The target is HndA, a subunit of an NADP-reducing hydrogenase; the sequence here may be just one domain of it.

Target sequence: MTETNTVTFSPELVNFIKTWKDKPGNLIMVLHQVQEEHGYISRSAADQVAAMLDVPLATIWGVVSFYHFFKLTKPGKHNIQVCMGTACYLKGGQPLIDELSKQLKIGVGEVTEDGNFSLQAVRCVGCCGLAPVLTVGAEVFGKVTKDEIASIIKQFS

The starting design, a 92-residue minibinder: SYISKEAERDFLNNKDELREDVKLLEENVDNMSDDELREMLGELGLIYVYMVGKYADDKKMQKLFAKMDKYMLKSFKKMGKIMAKMLKIALQ

Backbone model:
């Protein structure tokens, strides 16, 4: 029996959607709040928003594919973000991406087969003074060297 | 009103670029390629979230948000009709 992966919106999210149902600009606002709660826009979430706002599902997929901040794939349990802003790039962000990609056996934008990690390159994480910077979930690692990558991965394994 | 911290941060961190974006959209939108415009508008998603939240009760902004809703839906309906024409040809 194949289990269905249906996301459940919290009571707070359901109330938010009901509050916004009749307001102009509601679709992008609701979808942003869905992503805040669930990390990405799943098919189940899109179906529920379509039903609750009475909008075509195709419109929802059009919106989420149009605006760059929406995520269409489930992030890993531990999402790794490497800062690739100009300062961080010059101080060694790319070697960290390369080493992470090598050790995790995934590319940027991908999730490990076991779902434990995902890897992203981002322009700003708010801590460029600590370059090179990466984050794992909410935890910030500054002045990271290639030699530390294995230890960091093991910490969240 | 509702103001996402993520959207507010994006707005506050990018004000100078947004001023240039306004100039480009006002003065040159008809000369931009479709790809350039799509990329520019796609990058403004969190800015739009910020404005929708901050100006939710502003009547002038409500009218502009409603226009955005209308144009987004209309665009995808047109694409759907064109896709159907293409598929009929391909499936002959």
């Amino acid at each position: 029996m194949t289990e269905t992966n249906t996301v459940t919106f919290s009571p707070e999210l359901v109330n938010f959607i009901k509050t916004w149902k009749d307001k102009p600009g509601n679709l992008i606002m609701v979808l942003h709040q869905v992503q805040e709660e669930h990390g990405y826009i799943s098919r189940s979430a899109a179906d529920q928003v379509a039903a609750m706002l009475d909008v075509p599902l195709a419109t929802i997929w059009g919106v989420v594919s149009f605006y760059h901040f929406f995520k269409l794939t489930k992030p890993g349990k531990h999402n790794i973000q490497v800062c690739m802003g100009t300062a961080c790039y010059l101080k060694g962000g790319q070697p960290l991406i390369d080493e992470l990609s090598k050790q995790l056996k995934i590319g940027v934008g991908e999730v490990t087969e076991d779902g434990n990690f995902s890897l992203q390159a981002v322009r700003c994480v708010g801590c460029c003074g600590l370059a090179p910077v990466l984050t794992v979930g909410a935890e910030v690692f500054g002045k990271v060297t290639k030699d530390e990558i294995a230890s960091i991965i093991k910490q969240f394994s | 009103s509702y103001i996402s911290k993520e959207a507010e941060r994006d707005f506050l961190n990018n004000k100078d670029e947004l001023r240039e974006d306004v100039k480009l959209l006002e003065e040159n939108v008809d000369n931009m390629s479709d790809d350039e415009l799509r990329e520019m508008l796609g990058e403004l998603g969190l800015i739009y979230v910020y404005m929708v939240g901050k100006y939710a009760d502003d009547k002038k902004m409500q009218k502009l948000f409603a226009k955005m809703d209308k144009y987004m839906l209309k665009s995808f309906k047109k694409m759907g009709k064109i896709m159907a024409k293409m598929l009929k040809i391909a499936l002959q």

The site spans the target's helices and loops, mixing hydrophobic residues such as Trp20, Ile28, Met29, Phe66 and Phe69 with polar His32, Gln33, His68 and Arg123. Every structure and outcome here is a prediction, and none rests on measurement. Each candidate is made from, and compared with, the incumbent, the best design so far.

## Positions 39 and 41

The binder's Glu39 hydrogen-bonds to the target's His68, and its Leu41 packs against the target's Phe66. What follows from E39D with L41S?

The candidate underperforms badly in silico, and no reliable complex emerges. Aspartate may fall short of the histidine, and serine offers the ring little hydrophobic surface; either could be responsible.

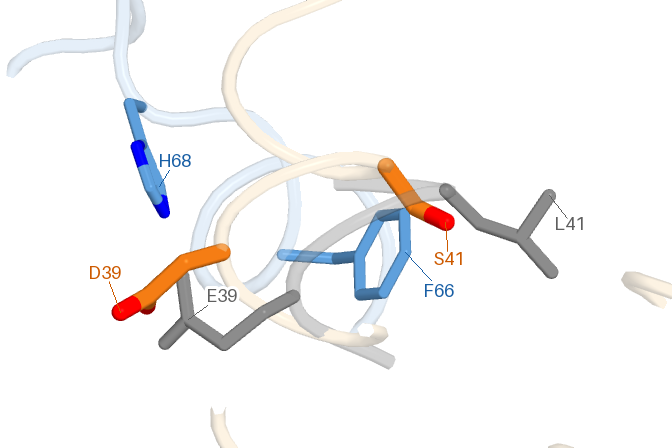
E39D and L41S by the target's Phe66 and His68, with old side chains gray, new ones orange and target residues blue. The close-ups each come from a single predicted structure, whose polar contacts are dashed; some don't hold up in repeat predictions, and the text doesn't count them.

## Phenylalanine at 49

The binder's Val49 nestles among the target's Ile28, Met29, His32 and Phe69. How does V49F fare?

Predicted binding is far weaker, with no dependable placement on the target. The ring is probably too large for so enclosed a space.

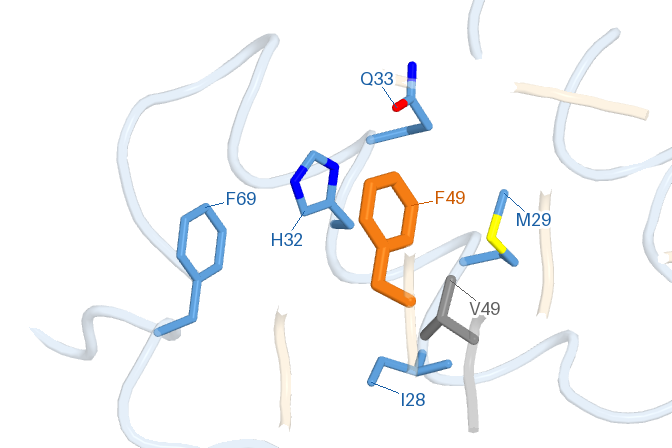
V49F with the target's Ile28, Met29, His32, Gln33 and Phe69.

## Positions 6 and 42

The binder's Glu6 hydrogen-bonds to the target's His32 but lies near the like-charged Glu36. Binder Gly42 makes a backbone-to-backbone hydrogen bond with the target's His68. What do E6S and G42L do?

Together they underperform heavily in silico, leaving the binder's position uncertain. Leucine may push the backbones apart, though losing the glutamate could also matter.

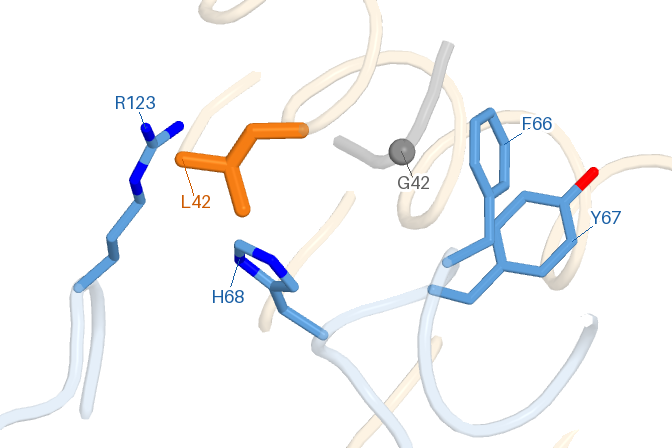
G42L with the target's Phe66, Tyr67, His68 and Arg123.

## Serine at 49

What if the binder's Val49, with its largely hydrophobic neighbors, becomes small and polar through V49S?

This candidate is predicted to bind more weakly. Serine still touches the target's Ile28 and hydrogen-bonds to His32, but leaves Met29 and Phe69. Binder residues Tyr2 and Glu6 also lose their hydrogen bonds to the target. One new polar bond apparently cannot repay these losses.

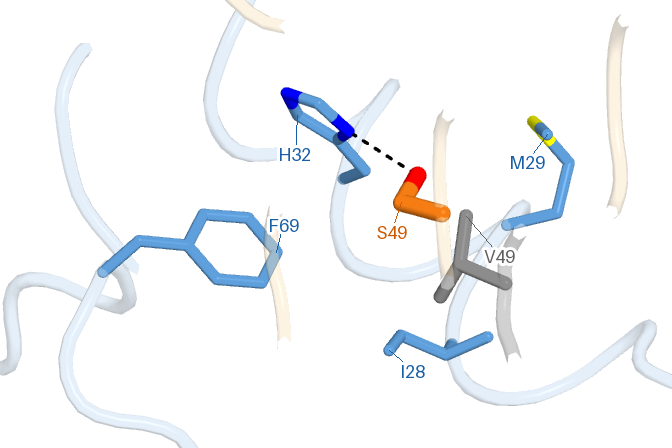
V49S with the target's Ile28, Met29, His32 and Phe69.

## Positions 52 and 72

The binder's Val52 rests against the target's Trp20, Gly25 and Met29, and its Met72 against the target's Val63. What comes of V52W with M72I?

The pair underperforms by a wide margin in silico and yields no trustworthy arrangement. Tryptophan plausibly crowds its neighbors, but the branched isoleucine may share the blame.

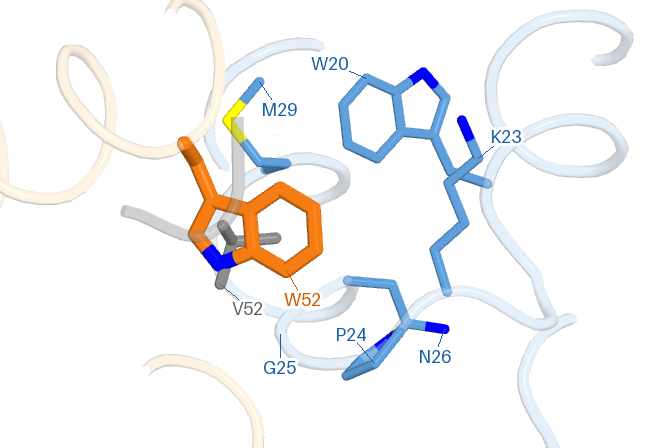
V52W with the target's Trp20, Lys23, Pro24, Gly25, Asn26 and Met29.

## Positions 2 and 49

The binder's Tyr2 lies against the target's Phe16 and Met29 and hydrogen-bonds to Gln33; its Val49 also meets Met29. How do Y2M and V49T compare?

They are predicted to bind more weakly. Methionine only grazes the target's Trp20, Lys23 and Met29, while threonine keeps Met29 and His32 but loses Ile28 and Phe69. The salt bridge from binder Glu43 to target Arg123 also goes. Thinner packing at either position could explain the decline.

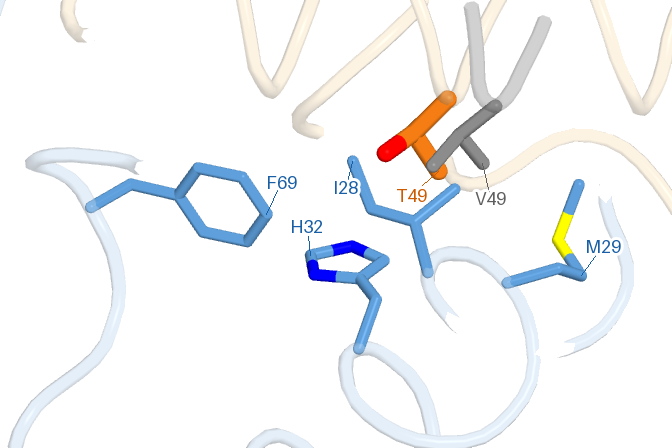
V49T with the target's Ile28, Met29, His32 and Phe69.

## Positions 42 and 66

The binder's Gly42 bonds to the backbone of the target's His68, and its Ala66 just brushes the target's Pro24. What happens with G42W and A66D?

Much weaker binding is predicted, without a credible docked structure. Tryptophan may block the close approach of the backbones, and aspartate may destabilize the binder's third helix.

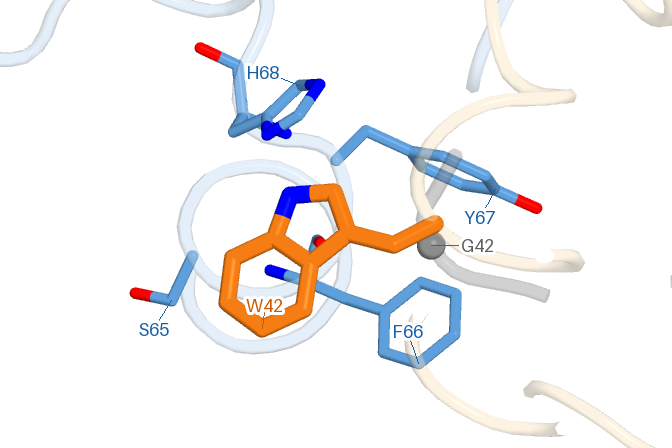
G42W with the target's Ser65, Phe66, Tyr67 and His68.

## Isoleucine at 49

V49I adds one carbon where the binder's Val49 meets the target's Ile28, Met29, His32 and Phe69. What does that do?

It underperforms in silico. Isoleucine retains those partners except Phe69, which binder Glu6 now touches, having lost its bond to the target's His32. Binder Ser4 bonds to that histidine instead, and the salt bridge to the target's Arg123 breaks. Even this small addition seems to shift the fit.

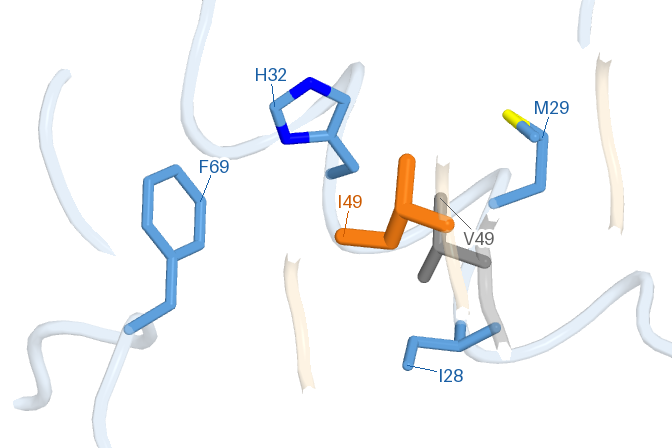
V49I with the target's Ile28, Met29, His32 and Phe69.

## Positions 45 and 62

The binder's Gly45 skims the target's Ile28, Tyr67 and Phe69, and its Gln62 leans on the target's Pro24. Where do G45Q and Q62L lead?

The candidate underperforms severely in silico, and its placement is unresolved. Light contact at a glycine can mean there is no room for a side chain, though the leucine's part is unknown.

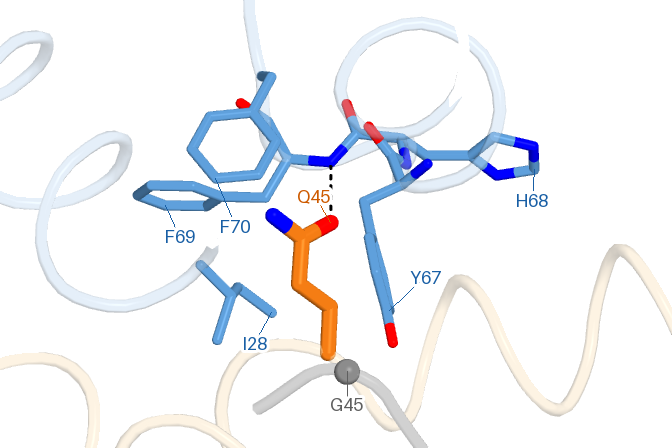
G45Q with the target's Ile28, Tyr67, His68, Phe69 and Phe70.

## Position 46

The binder's Leu46 packs against the target's Phe69. What is the effect of L46A?

This single substitution is predicted to bind far more weakly, and no convincing complex forms. Alanine favors helices, so lost hydrophobic packing is the likelier cause.

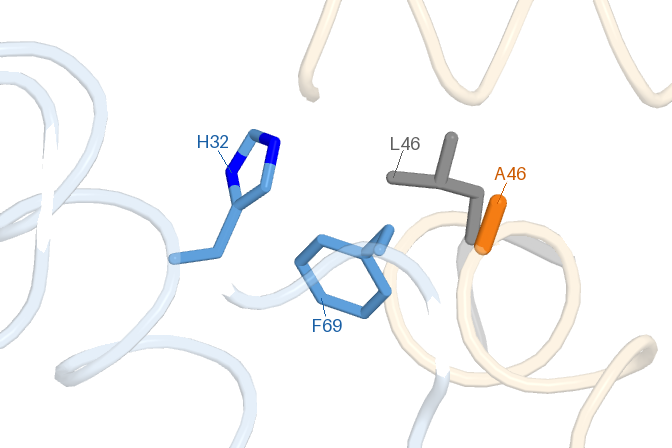
L46A, overlaid on the earlier design's pose, with the target's His32 and Phe69.

## Positions 12 and 76

The binder's Leu12 makes no lasting contact with the target, while its Phe76 lies against the target's Gly62. What do L12E and F76Y bring?

The candidate outperforms in silico and becomes the incumbent, carrying both forward. Glu12 stays clear of the target, Tyr76 now packs against the target's Phe66, and binder Tyr2 adds packing against the target's Gln33. The ring-to-ring contact may help, but this pair cannot apportion the credit.

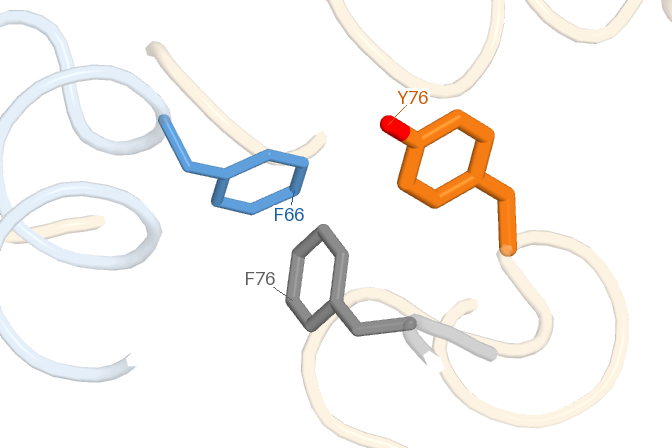
F76Y with the target's Phe66, the old binder overlaid on the new pose.

## Positions 41 and 42

The binder's Leu41 meets the target's Phe66, beside the backbone bond from binder Gly42 to target His68. How do L41F and G42E fare?

Binding is predicted to be much weaker, with no settled orientation. Every candidate replacing Gly42 has fared this way, suggesting a lack of room, although each carried a second substitution.

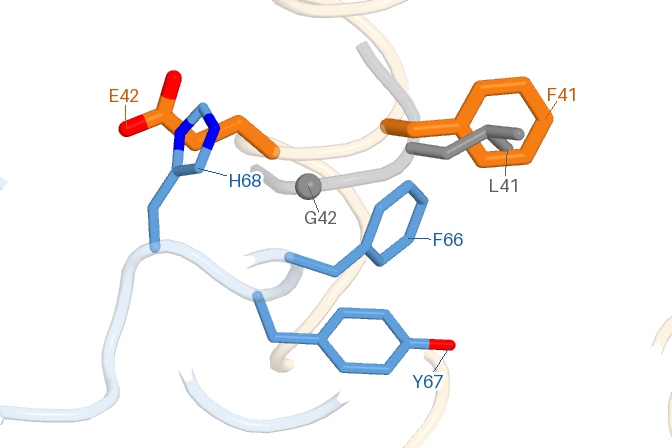
G42E and L41F, overlaid on the earlier design's pose, with the target's Phe66, Tyr67 and His68.

## Position 78

The binder's Lys78, in its fourth helix, has no persistent partner on the target. What follows when K78E reverses its charge?

The candidate is predicted to bind more tightly and takes over as the incumbent. Glu78 has no such partner either, so contacts do not explain the gain. A better charge balance in the lysine-rich helix is one possibility.

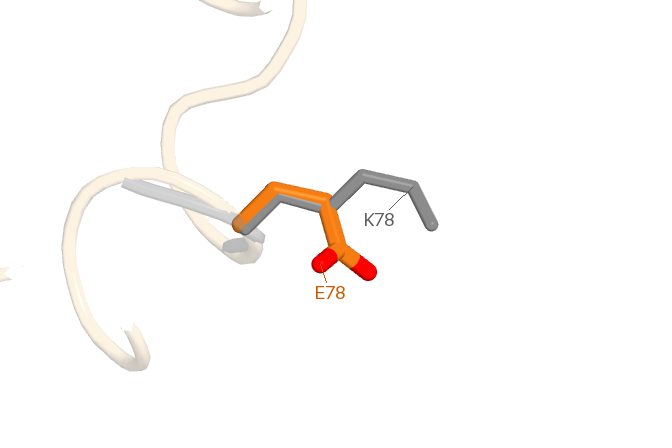
K78E, the old binder overlaid on the new pose, with no target residue near enough to draw.

## Threonine at 49

The binder's Val49 still touches the target's Ile28, Met29, His32 and Phe69. What does V49T, a close match in shape, do alone?

It underperforms sharply in silico. Threonine again keeps only Met29 and His32, and binder Gln62 leaves the target's Pro24. A hydroxyl seems a poor replacement for a methyl here; together with the larger variants, this suggests that both size and hydrophobicity matter.

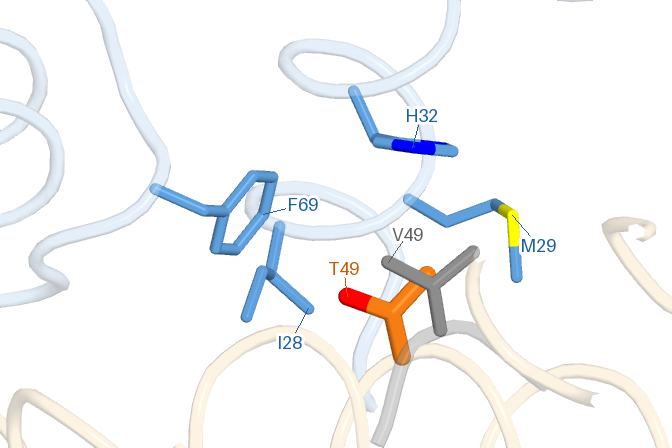
V49T with the target's Ile28, Met29, His32 and Phe69.

## Position 76

The binder's Tyr76 packs against the target's Phe66. What happens when Y76F removes its hydroxyl, with Glu12 and Glu78 retained?

Far weaker binding is predicted. The ring moves to the target's Thr59 and Gly62, while binder residues Gln62, Met72 and Leu73 lose contacts with the target's Pro24, Tyr67 and Gly62, respectively. This isolates the value of tyrosine in this background. It shows no hydrogen bond to the target, so its role may be to position the ring.

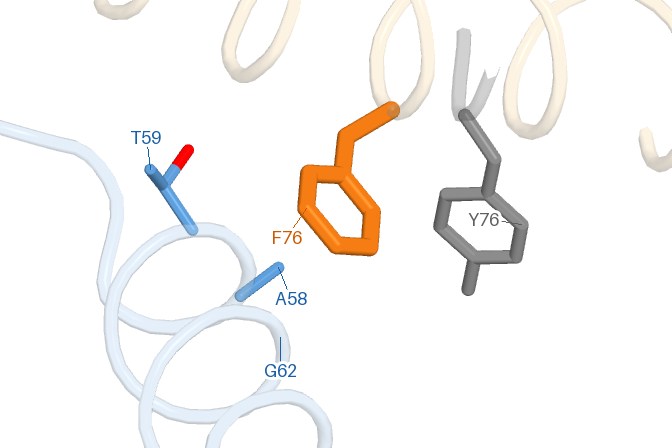
Y76F with the target's Ala58, Thr59 and Gly62, the old binder overlaid on the new pose.

## What the target wants

The best design carries L12E, F76Y and K78E. It far outperforms the start in silico, with a confidently predicted interface.

Final sequence: SYISKEAERDFENNKDELREDVKLLEENVDNMSDDELREMLGELGLIYVYMVGKYADDKKMQKLFAKMDKYMLKSYKEMGKIMAKMLKIALQ

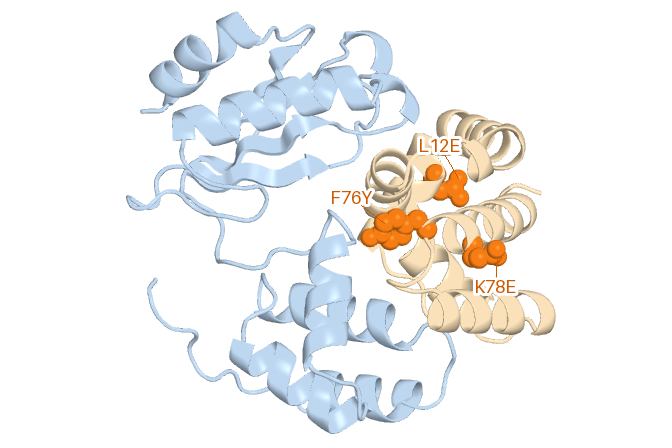
The final complex, target pale blue and binder pale orange, with orange spheres marking side chains changed from the start.

The predictions favor a closely fitted second helix on the binder, with valine at 49 among the target's Ile28, Met29, His32 and Phe69, and leucine at 46 against Phe69. They favor tyrosine at binder position 76, joining Arg38, Leu41, Leu73 and Met79 around the target's Phe66. Away from the interface, glutamate beats lysine at 78; Glu12 is retained but was never tested alone.

Paired substitutions argue more tentatively for keeping the binder's Gly42 for the backbone bond to the target's His68, Gly45 for clearance, Val52 against the target's Trp20, and Tyr2 against its Phe16 and Gln33. The predictions disfavor larger or polar residues at 49, trimming Leu46, removing the hydroxyl of Tyr76 and, probably, adding bulk at 42, 45 or 52.